# Side-chain replacements in a minibinder against a CheW-like domain

The target is a CheW-like domain-containing protein from Burkholderiales: MDIAALARGVAPAAGELRYGFRVAGLQLVPAARVLTEMIAEAKIFPVPKSASALAGVTNLRGTIVPLLDRREARRGSPDIRPFEHRVLVFDREEQRVGLLLDAAPELLSLVPAPDSTTRPGSKLSAYLVRAWAQADQPGQIWWEFNHRAAFESLARGAQPASIQEEVLS

The starting design is a helical minibinder of 63 residues: SEREERLRKVTAIVERVLERLREKYGPDIDRRFSYFKKILIENLPADIDEKELEEFVDKVVRA

A model of the two together, with the target as the first chain:
Amino acid sequence: MDIAALARGVAPAAGELRYGFRVAGLQLVPAARVLTEMIAEAKIFPVPKSASALAGVTNLRGTIVPLLDRREARRGSPDIRPFEHRVLVFDREEQRVGLLLDAAPELLSLVPAPDSTTRPGSKLSAYLVRAWAQADQPGQIWWEFNHRAAFESLARGAQPASIQEEVLS
Amino acid sequence: SEREERLRKVTAIVERVLERLREKYGPDIDRRFSYFKKILIENLPADIDEKELEEFVDKVVRA
Repeated sequence: MDIAALARGVAPAAGELRYGFRVAGLQLVPAARVLTEMIAEAKIFPVPKSASALAGVTNLRGTIVPLLDRREARRGSPDIRPFEHRVLVFDREEQRVGLLLDAAPELLSLVPAPDSTTRPGSKLSAYLVRAWAQADQPGQIWWEFNHRAAFESLARGAQPASIQEEVLS
Repeated sequence: SEREERLRKVTAIVERVLERLREKYGPDIDRRFSYFKKILIENLPADIDEKELEEFVDKVVRA
């Protein structure tokens, strides 16, 4: 504890400021140096007959941006009408990809979480790089998300275990 | 293989749709769809209705 800082009315610095976002009940942060843009009400066009985690696409200033969706509740309806949803877009121009958000992003103070931190039981867990803990609420864990790896896997149609097994056979 | 045949059939459908969009909207379509085209080809079933796909893509471009 830095007593001098407390005497000056300055709380000790406890963590790194990062924006966090929530997707399908997961608490996530972007990887370092990744450009992000939040769109409050993106118009989303579901892809017909897609069996993937692809929610659909949005037209962002002429670029067709694919959107990853891990919300299983949207499957089971044959009606795929366009809808509006909050989206976080990663990267620039034709490399843009995005996620449907549960809520607006929030600014967090994060410290590294223990290596023993349990991964969530989500299909997105394969793309979680490392865990961060909220400095003021250490039980709140935020996972650094490798969005590019997730979308590259989707772009290959890959199921890593199944693909490796087929190749080796 | 069955996967290779699916990819061939879907690729042919997507390419025909994009060609018609290119004729309608110009060659910039290729840049606008570059990454998404790859995702479509890997994730659509071989029996996707070509007219349904075209209507979808056209709607997206016009948004």

The site on the target combines a largely nonpolar surface, formed by Phe45, Val47, Leu54, Val57, Ile64 and Pro66, with a neighboring helical stretch from Phe151 to Arg156. The binder meets it mainly through helices 2, 3 and 4. All structures and binding outcomes here come from computation, and none from experiment. Each trial applies its replacements to the running best, initially the starting design.

## 1. R32I

Binder Arg32, in helix 2, lies against target Gly62 and hydrogen-bonds to the backbones of Gly62 and Ile64. The predicted effect of R32I on binding is negative. Isoleucine packs against Ile64 but forms neither hydrogen bond, suggesting that nonpolar contact alone is a poor substitute here.

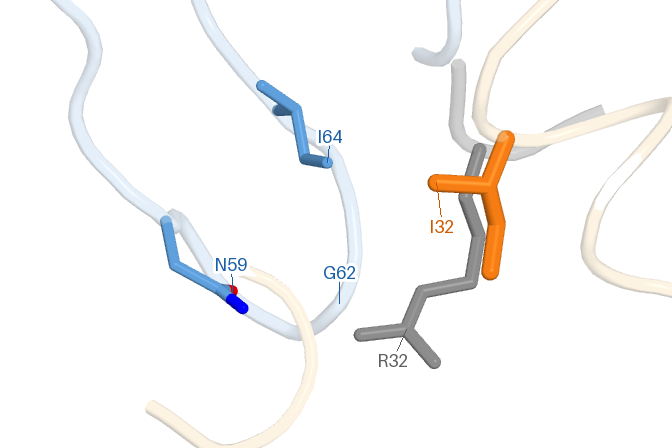
R32I near target Asn59, Gly62 and Ile64, with the old side chain gray, the new one orange and target residues blue. The close-ups each come from a single predicted structure, whose polar contacts are dashed; the text counts only contacts that most of the models share.

## 2. V60W

Binder Val60, in helix 4, packs against target Phe45, Val57 and Ile64. The V60W variant greatly reduces predicted binding relative to the running best. Tryptophan leaves Val57 and spreads toward target Gly62 and Thr63, while the binder's Arg32 backbone bond and Lys38 salt bridge disappear. The ring is probably too large for the space.

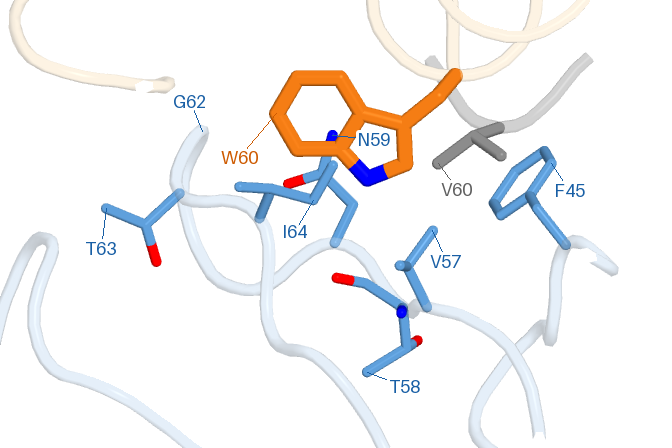
V60W with target Phe45, Val57, Gly62, Thr63 and Ile64.

## 3. R32V/F36D

This trial pairs a replacement at binder Arg32, beside target Gly62, with one at binder Phe36, which packs from helix 3 against target Val47, Val57 and Ile64. R32V/F36D likely makes a much looser binder than the running best. No reliable bound arrangement emerges. Burying aspartate against nonpolar residues should be costly, although the replacements cannot be judged separately.

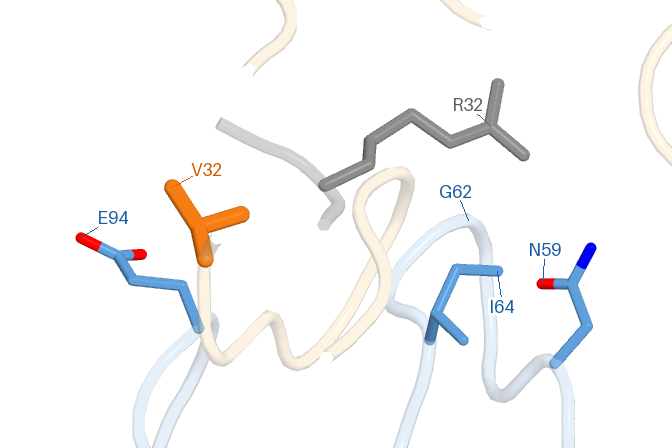
R32V, laid onto the earlier design's pose, near target Gly62 and Ile64.

## 4. R32H/F36W

The same binder residues, Arg32 at target Gly62 and Phe36 on the nonpolar surface, now receive aromatic replacements. Grafting R32H/F36W onto the running best loosens its predicted grip. Histidine keeps the hydrogen bond to Gly62 but loses the one to Ile64, and tryptophan trades target Val47 for Pro66. Either shift could contribute.

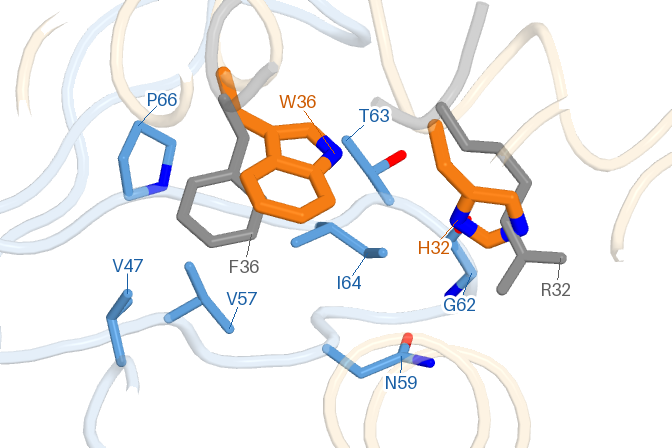
R32H/F36W with target Val47, Val57, Gly62, Ile64 and Pro66.

## 5. K38Y

Binder Lys38, in helix 3, forms a salt bridge with target Glu152 and touches Ala155. With K38Y, predicted binding stays put. Tyrosine finds no lasting contact with the target, so the salt bridge appears dispensable, as solvent-exposed ion pairs often are.

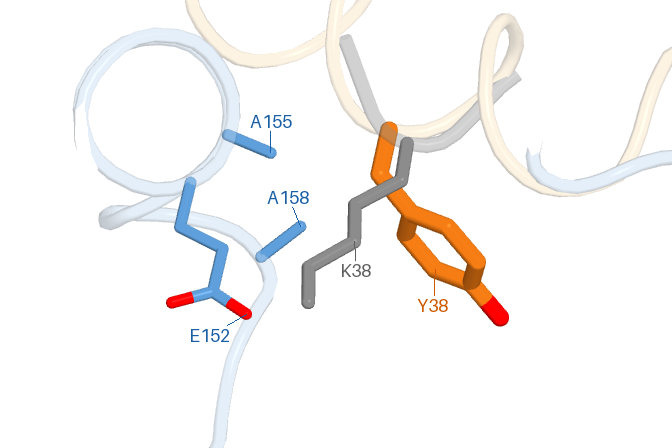
K38Y near target Glu152 and Ala155.

## 6. F33Y/V60L

Binder Phe33, in helix 2, rests on target Ile64, which binder Val60 also touches along with Phe45 and Val57. The computed effect of F33Y/V60L on binding is strongly negative. Both new residues keep their partners, but binder Arg32 and Val61 lose backbone hydrogen bonds, and binder Phe56 leaves target Val57. Extra bulk may push the chains apart, which would fit V60W, though the tyrosine could also be responsible.

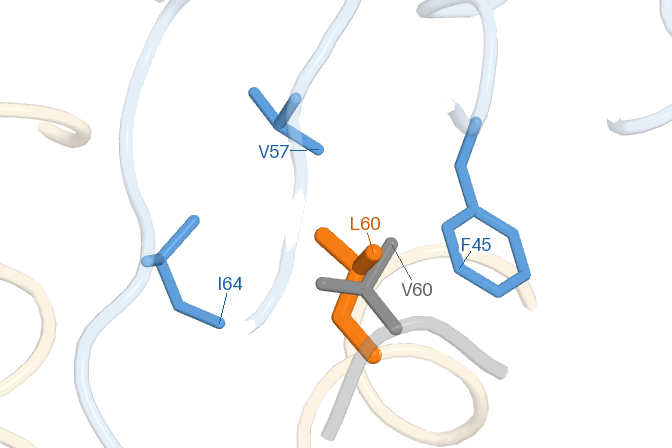
V60L with target Phe45, Val57 and Ile64.

## 7. E42G/E52K

Binder Glu42, in helix 3, lies against target Ala155 and Arg156. Binder Glu52, in helix 4, touches target Pro48 and forms a salt bridge with Lys49. Relative to the running best, the E42G/E52K variant improves predicted binding, and both replacements are carried forward. Gly42 only grazes the target, and Lys52 has no stable partner. The contacts do not explain the gain, although removing glutamate might ease crowding against the target helix.

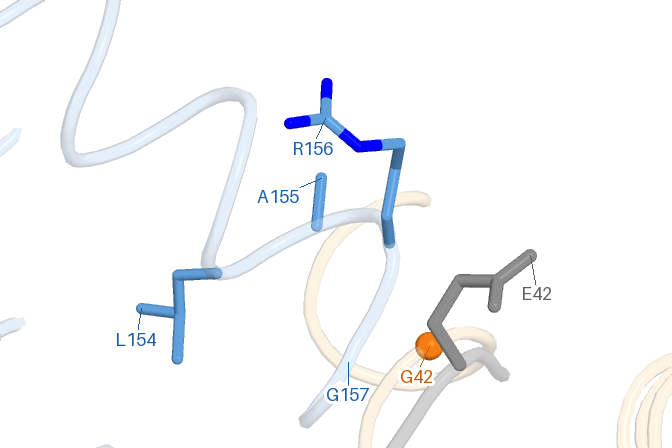
E42G near target Ala155, Arg156 and Gly157.

## 8. I39V

Binder Ile39, in helix 3, sits among target Leu54, Pro66, Leu154 and Ala155. I39V likely makes the binder neither tighter nor looser. Valine keeps the same partners, so a slightly smaller branched hydrophobic residue seems sufficient.

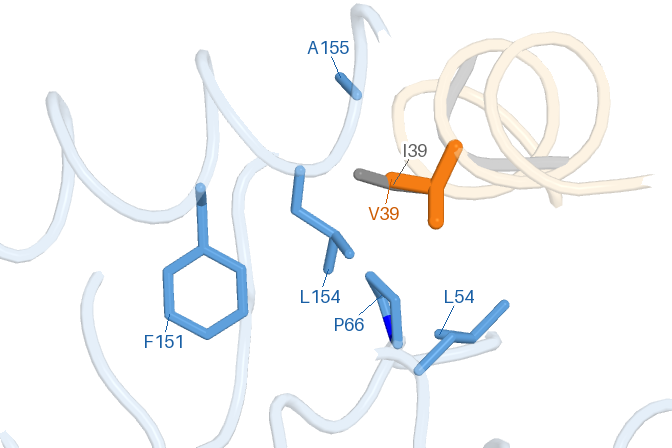
I39V among target Leu54, Pro66, Leu154 and Ala155.

## 9. Y35F

Binder Tyr35, in helix 3, packs against target Val97 and Phe151 and hydrogen-bonds to Glu152 and the Phe151 backbone. Grafting Y35F onto the running best leaves its modelled grip unchanged. Phenylalanine loses those bonds but keeps the packing and adds contact with Glu152 and Ala155. The ring probably matters more than the hydroxyl.

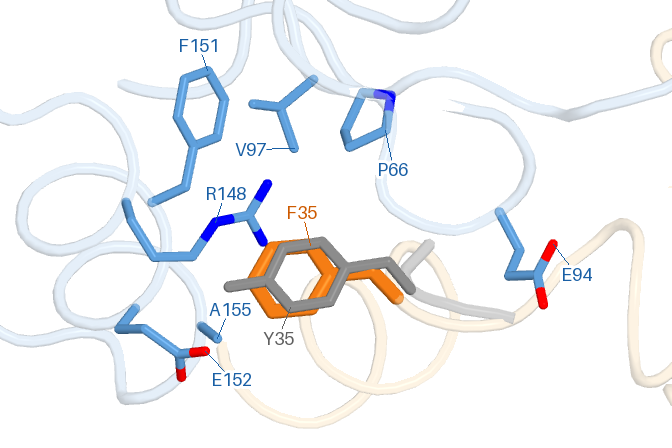
Y35F with target Val97, Phe151, Glu152 and Ala155.

## 10. S34R

Binder Ser34, in the loop between helices 2 and 3, touches target Glu94. If S34R is made, predicted binding stays about level. Arginine adds a salt bridge with Glu94, whose benefit may be offset by the cost of desolvating and ordering a long side chain.

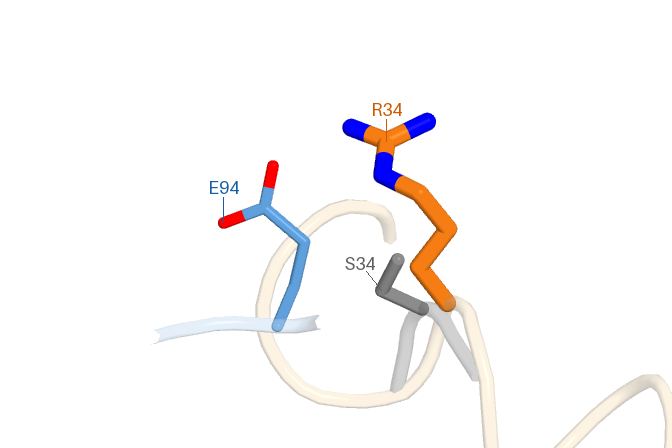
S34R beside target Glu94.

## 11. R32T/V61K

Binder Arg32 bonds to the target backbone at Gly62 and Ile64, while binder Val61, at the end of helix 4, only brushes target Asn59. The expected effect of R32T/V61K on binding is negative. Threonine preserves the hydrogen bonds, Lys61 makes a backbone bond to Asn59, and binder Arg31 gains salt bridges with target Glu93 and Glu94. Packing is lost on target Gly62 and between binder Phe36 and target Pro66, but the contacts give no clear cause and implicate neither replacement alone.

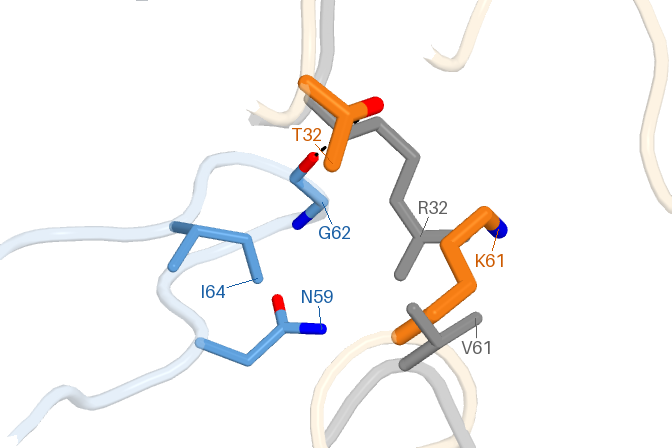
R32T/V61K near target Asn59, Gly62 and Ile64.

## 12. I39N

This replacement puts a polar amide at binder Ile39, which contacts target Leu54, Pro66, Leu154 and Ala155. The I39N variant sharply reduces predicted binding. Asparagine retains only Ala155, while binder Tyr35 loses target Phe151 and binder Phe36 loses target Val47. Given that valine is tolerated, polarity in a hydrophobic pocket is the likelier problem than size.

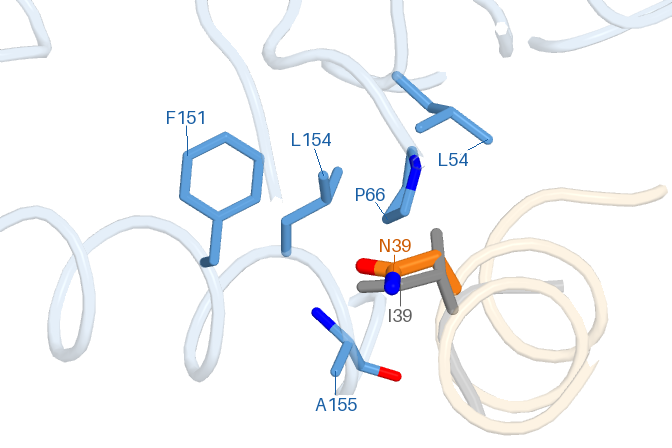
I39N with target Leu54, Pro66, Leu154 and Ala155.

## 13. S34G

Binder Ser34, the loop residue against target Glu94, now loses its side chain. S34G likely makes a tighter binder than the running best, and it is carried forward. Glycine itself hardly reaches Glu94, but binder Tyr35 gains a backbone-to-backbone hydrogen bond with that residue, and binder Arg31 forms a salt bridge with target Glu93. Glycine may permit a turn that serine and arginine disfavor, positioning its neighbors better.

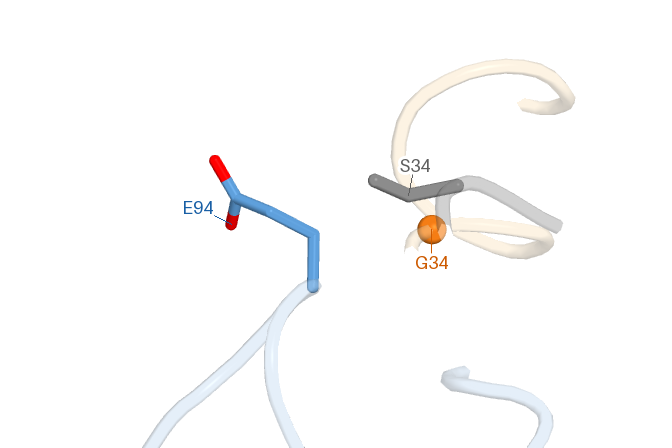
S34G beside target Glu94.

## 14. Y35F

With Gly34 beside it, binder Tyr35 packs against target Val97 and Phe151 and bonds to the backbones of Glu94 and Phe151. Grafting Y35F onto this running best leaves its predicted grip much the same. Phenylalanine keeps the packing and the Glu94 bond, which needs no hydroxyl, again suggesting that the ring is enough.

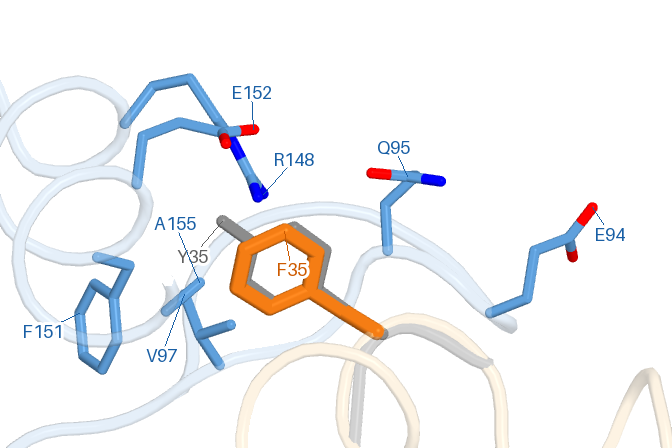
Y35F with target Glu94, Val97, Phe151 and Glu152.

## 15. R32H

Binder Arg32, still bonded to target Gly62 and Ile64, is replaced by histidine with no accompanying change. With R32H, predicted binding goes down steeply. Histidine touches both residues but loses the backbone bond to Ile64, and the salt bridge from binder Arg31 to target Glu93 disappears. Every variant replacing Arg32 fares worse, so its long, flexible side chain may fit this edge in a way that shorter ones cannot.

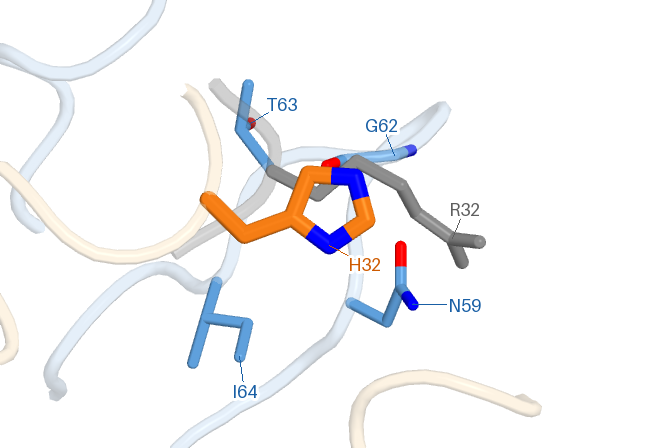
R32H near target Gly62, Thr63 and Ile64.

## 16. N43W/F56I

Binder Asn43, in helix 3, hydrogen-bonds to the backbone of target Leu154. Binder Phe56, in helix 4, covers target Phe45 through Pro48 as well as Val57. The modelled effect of N43W/F56I on binding is negative. Tryptophan exchanges the hydrogen bond for packing on target Ala51, Ala53, Leu54 and Leu154, while isoleucine reaches only Pro48. Losing the broad aromatic contact is a plausible cause, but the pair leaves this unresolved.

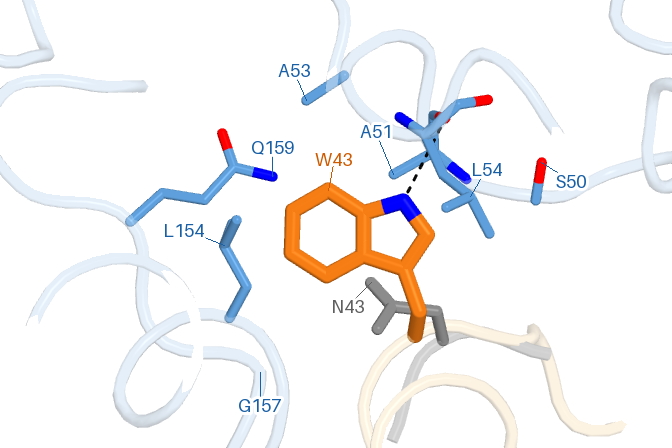
N43W with target Ala51, Ala53, Leu54 and Leu154.

## 17. K52E

Binder Lys52 has no steady partner on the target, and this replacement restores the original glutamate. The K52E variant does essentially nothing to predicted binding. Contact with target Pro48 and the salt bridge with Lys49 both return, apparently without benefit. This points to E42G as the source of the gain in trial 7, although the background now includes Gly34.

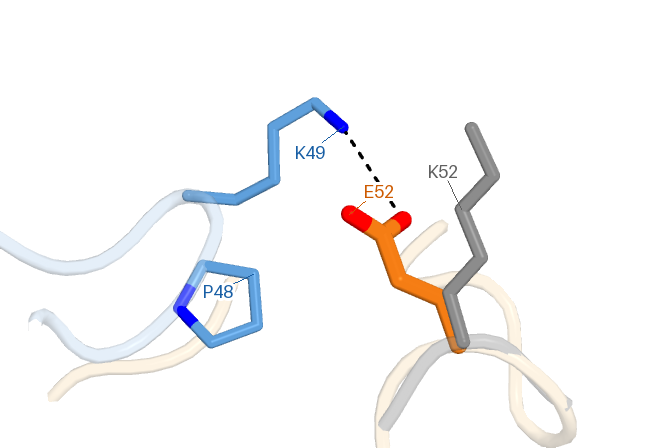
K52E near target Pro48 and Lys49.

## 18. F36K

Binder Phe36 packs against target Val47, Val57, Ile64 and Pro66. F36K likely makes a looser binder than the running best. Lysine abandons Val47 and Val57 and hydrogen-bonds to the backbones of target Ile64 and Glu94, while binder Tyr35 loses its bonds to target Glu94 and Phe151. The new polar contacts probably cannot make up for a ring that fits the nonpolar surface.

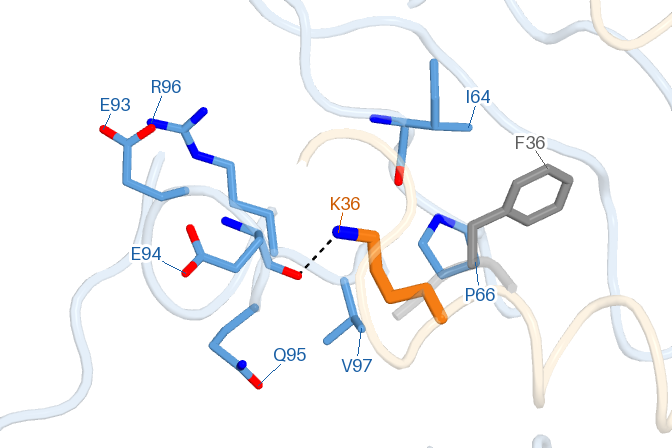
F36K with target Ile64, Pro66, Glu94 and Val97.

## The best design and what the target favors

The best design overall, from trial 13, carries S34G/E42G/E52K and is predicted to bind better than the start, with a confidently modelled interface: SEREERLRKVTAIVERVLERLREKYGPDIDRRFGYFKKILIGNLPADIDEKKLEEFVDKVVRA

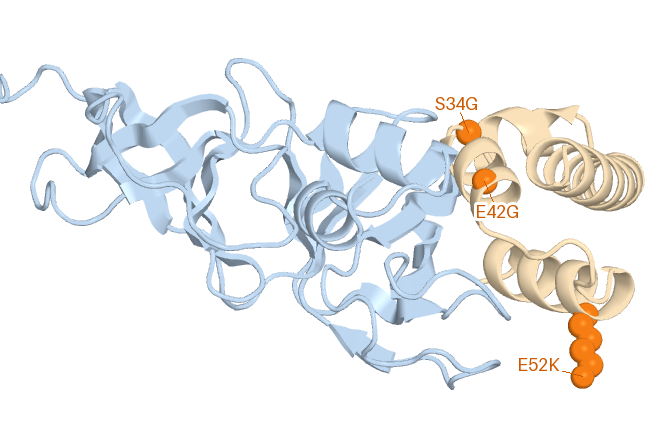
The final complex, with the target pale blue, the binder pale orange and side chains that differ from the start shown as orange spheres.

The predictions favor a closely fitted hydrophobic center. On the binder, that means phenylalanine at 36, isoleucine or valine at 39, and tyrosine or phenylalanine at 35 against target Val97 and Phe151. Compact Val60 suits the surface formed by target Phe45, Val57 and Ile64. Binder Phe56 also appears worth keeping, though it is only replaced as part of a pair.

At the edges, the predictions favor binder Arg32 along the target backbone at Gly62 and Ile64, glycine at binder position 34, and probably glycine at 42. Salt bridges from binder positions 34, 38 and 52 add little to predicted binding. The changes to avoid are charged or polar residues at 36 and 39, extra bulk at 60, and shorter side chains at 32.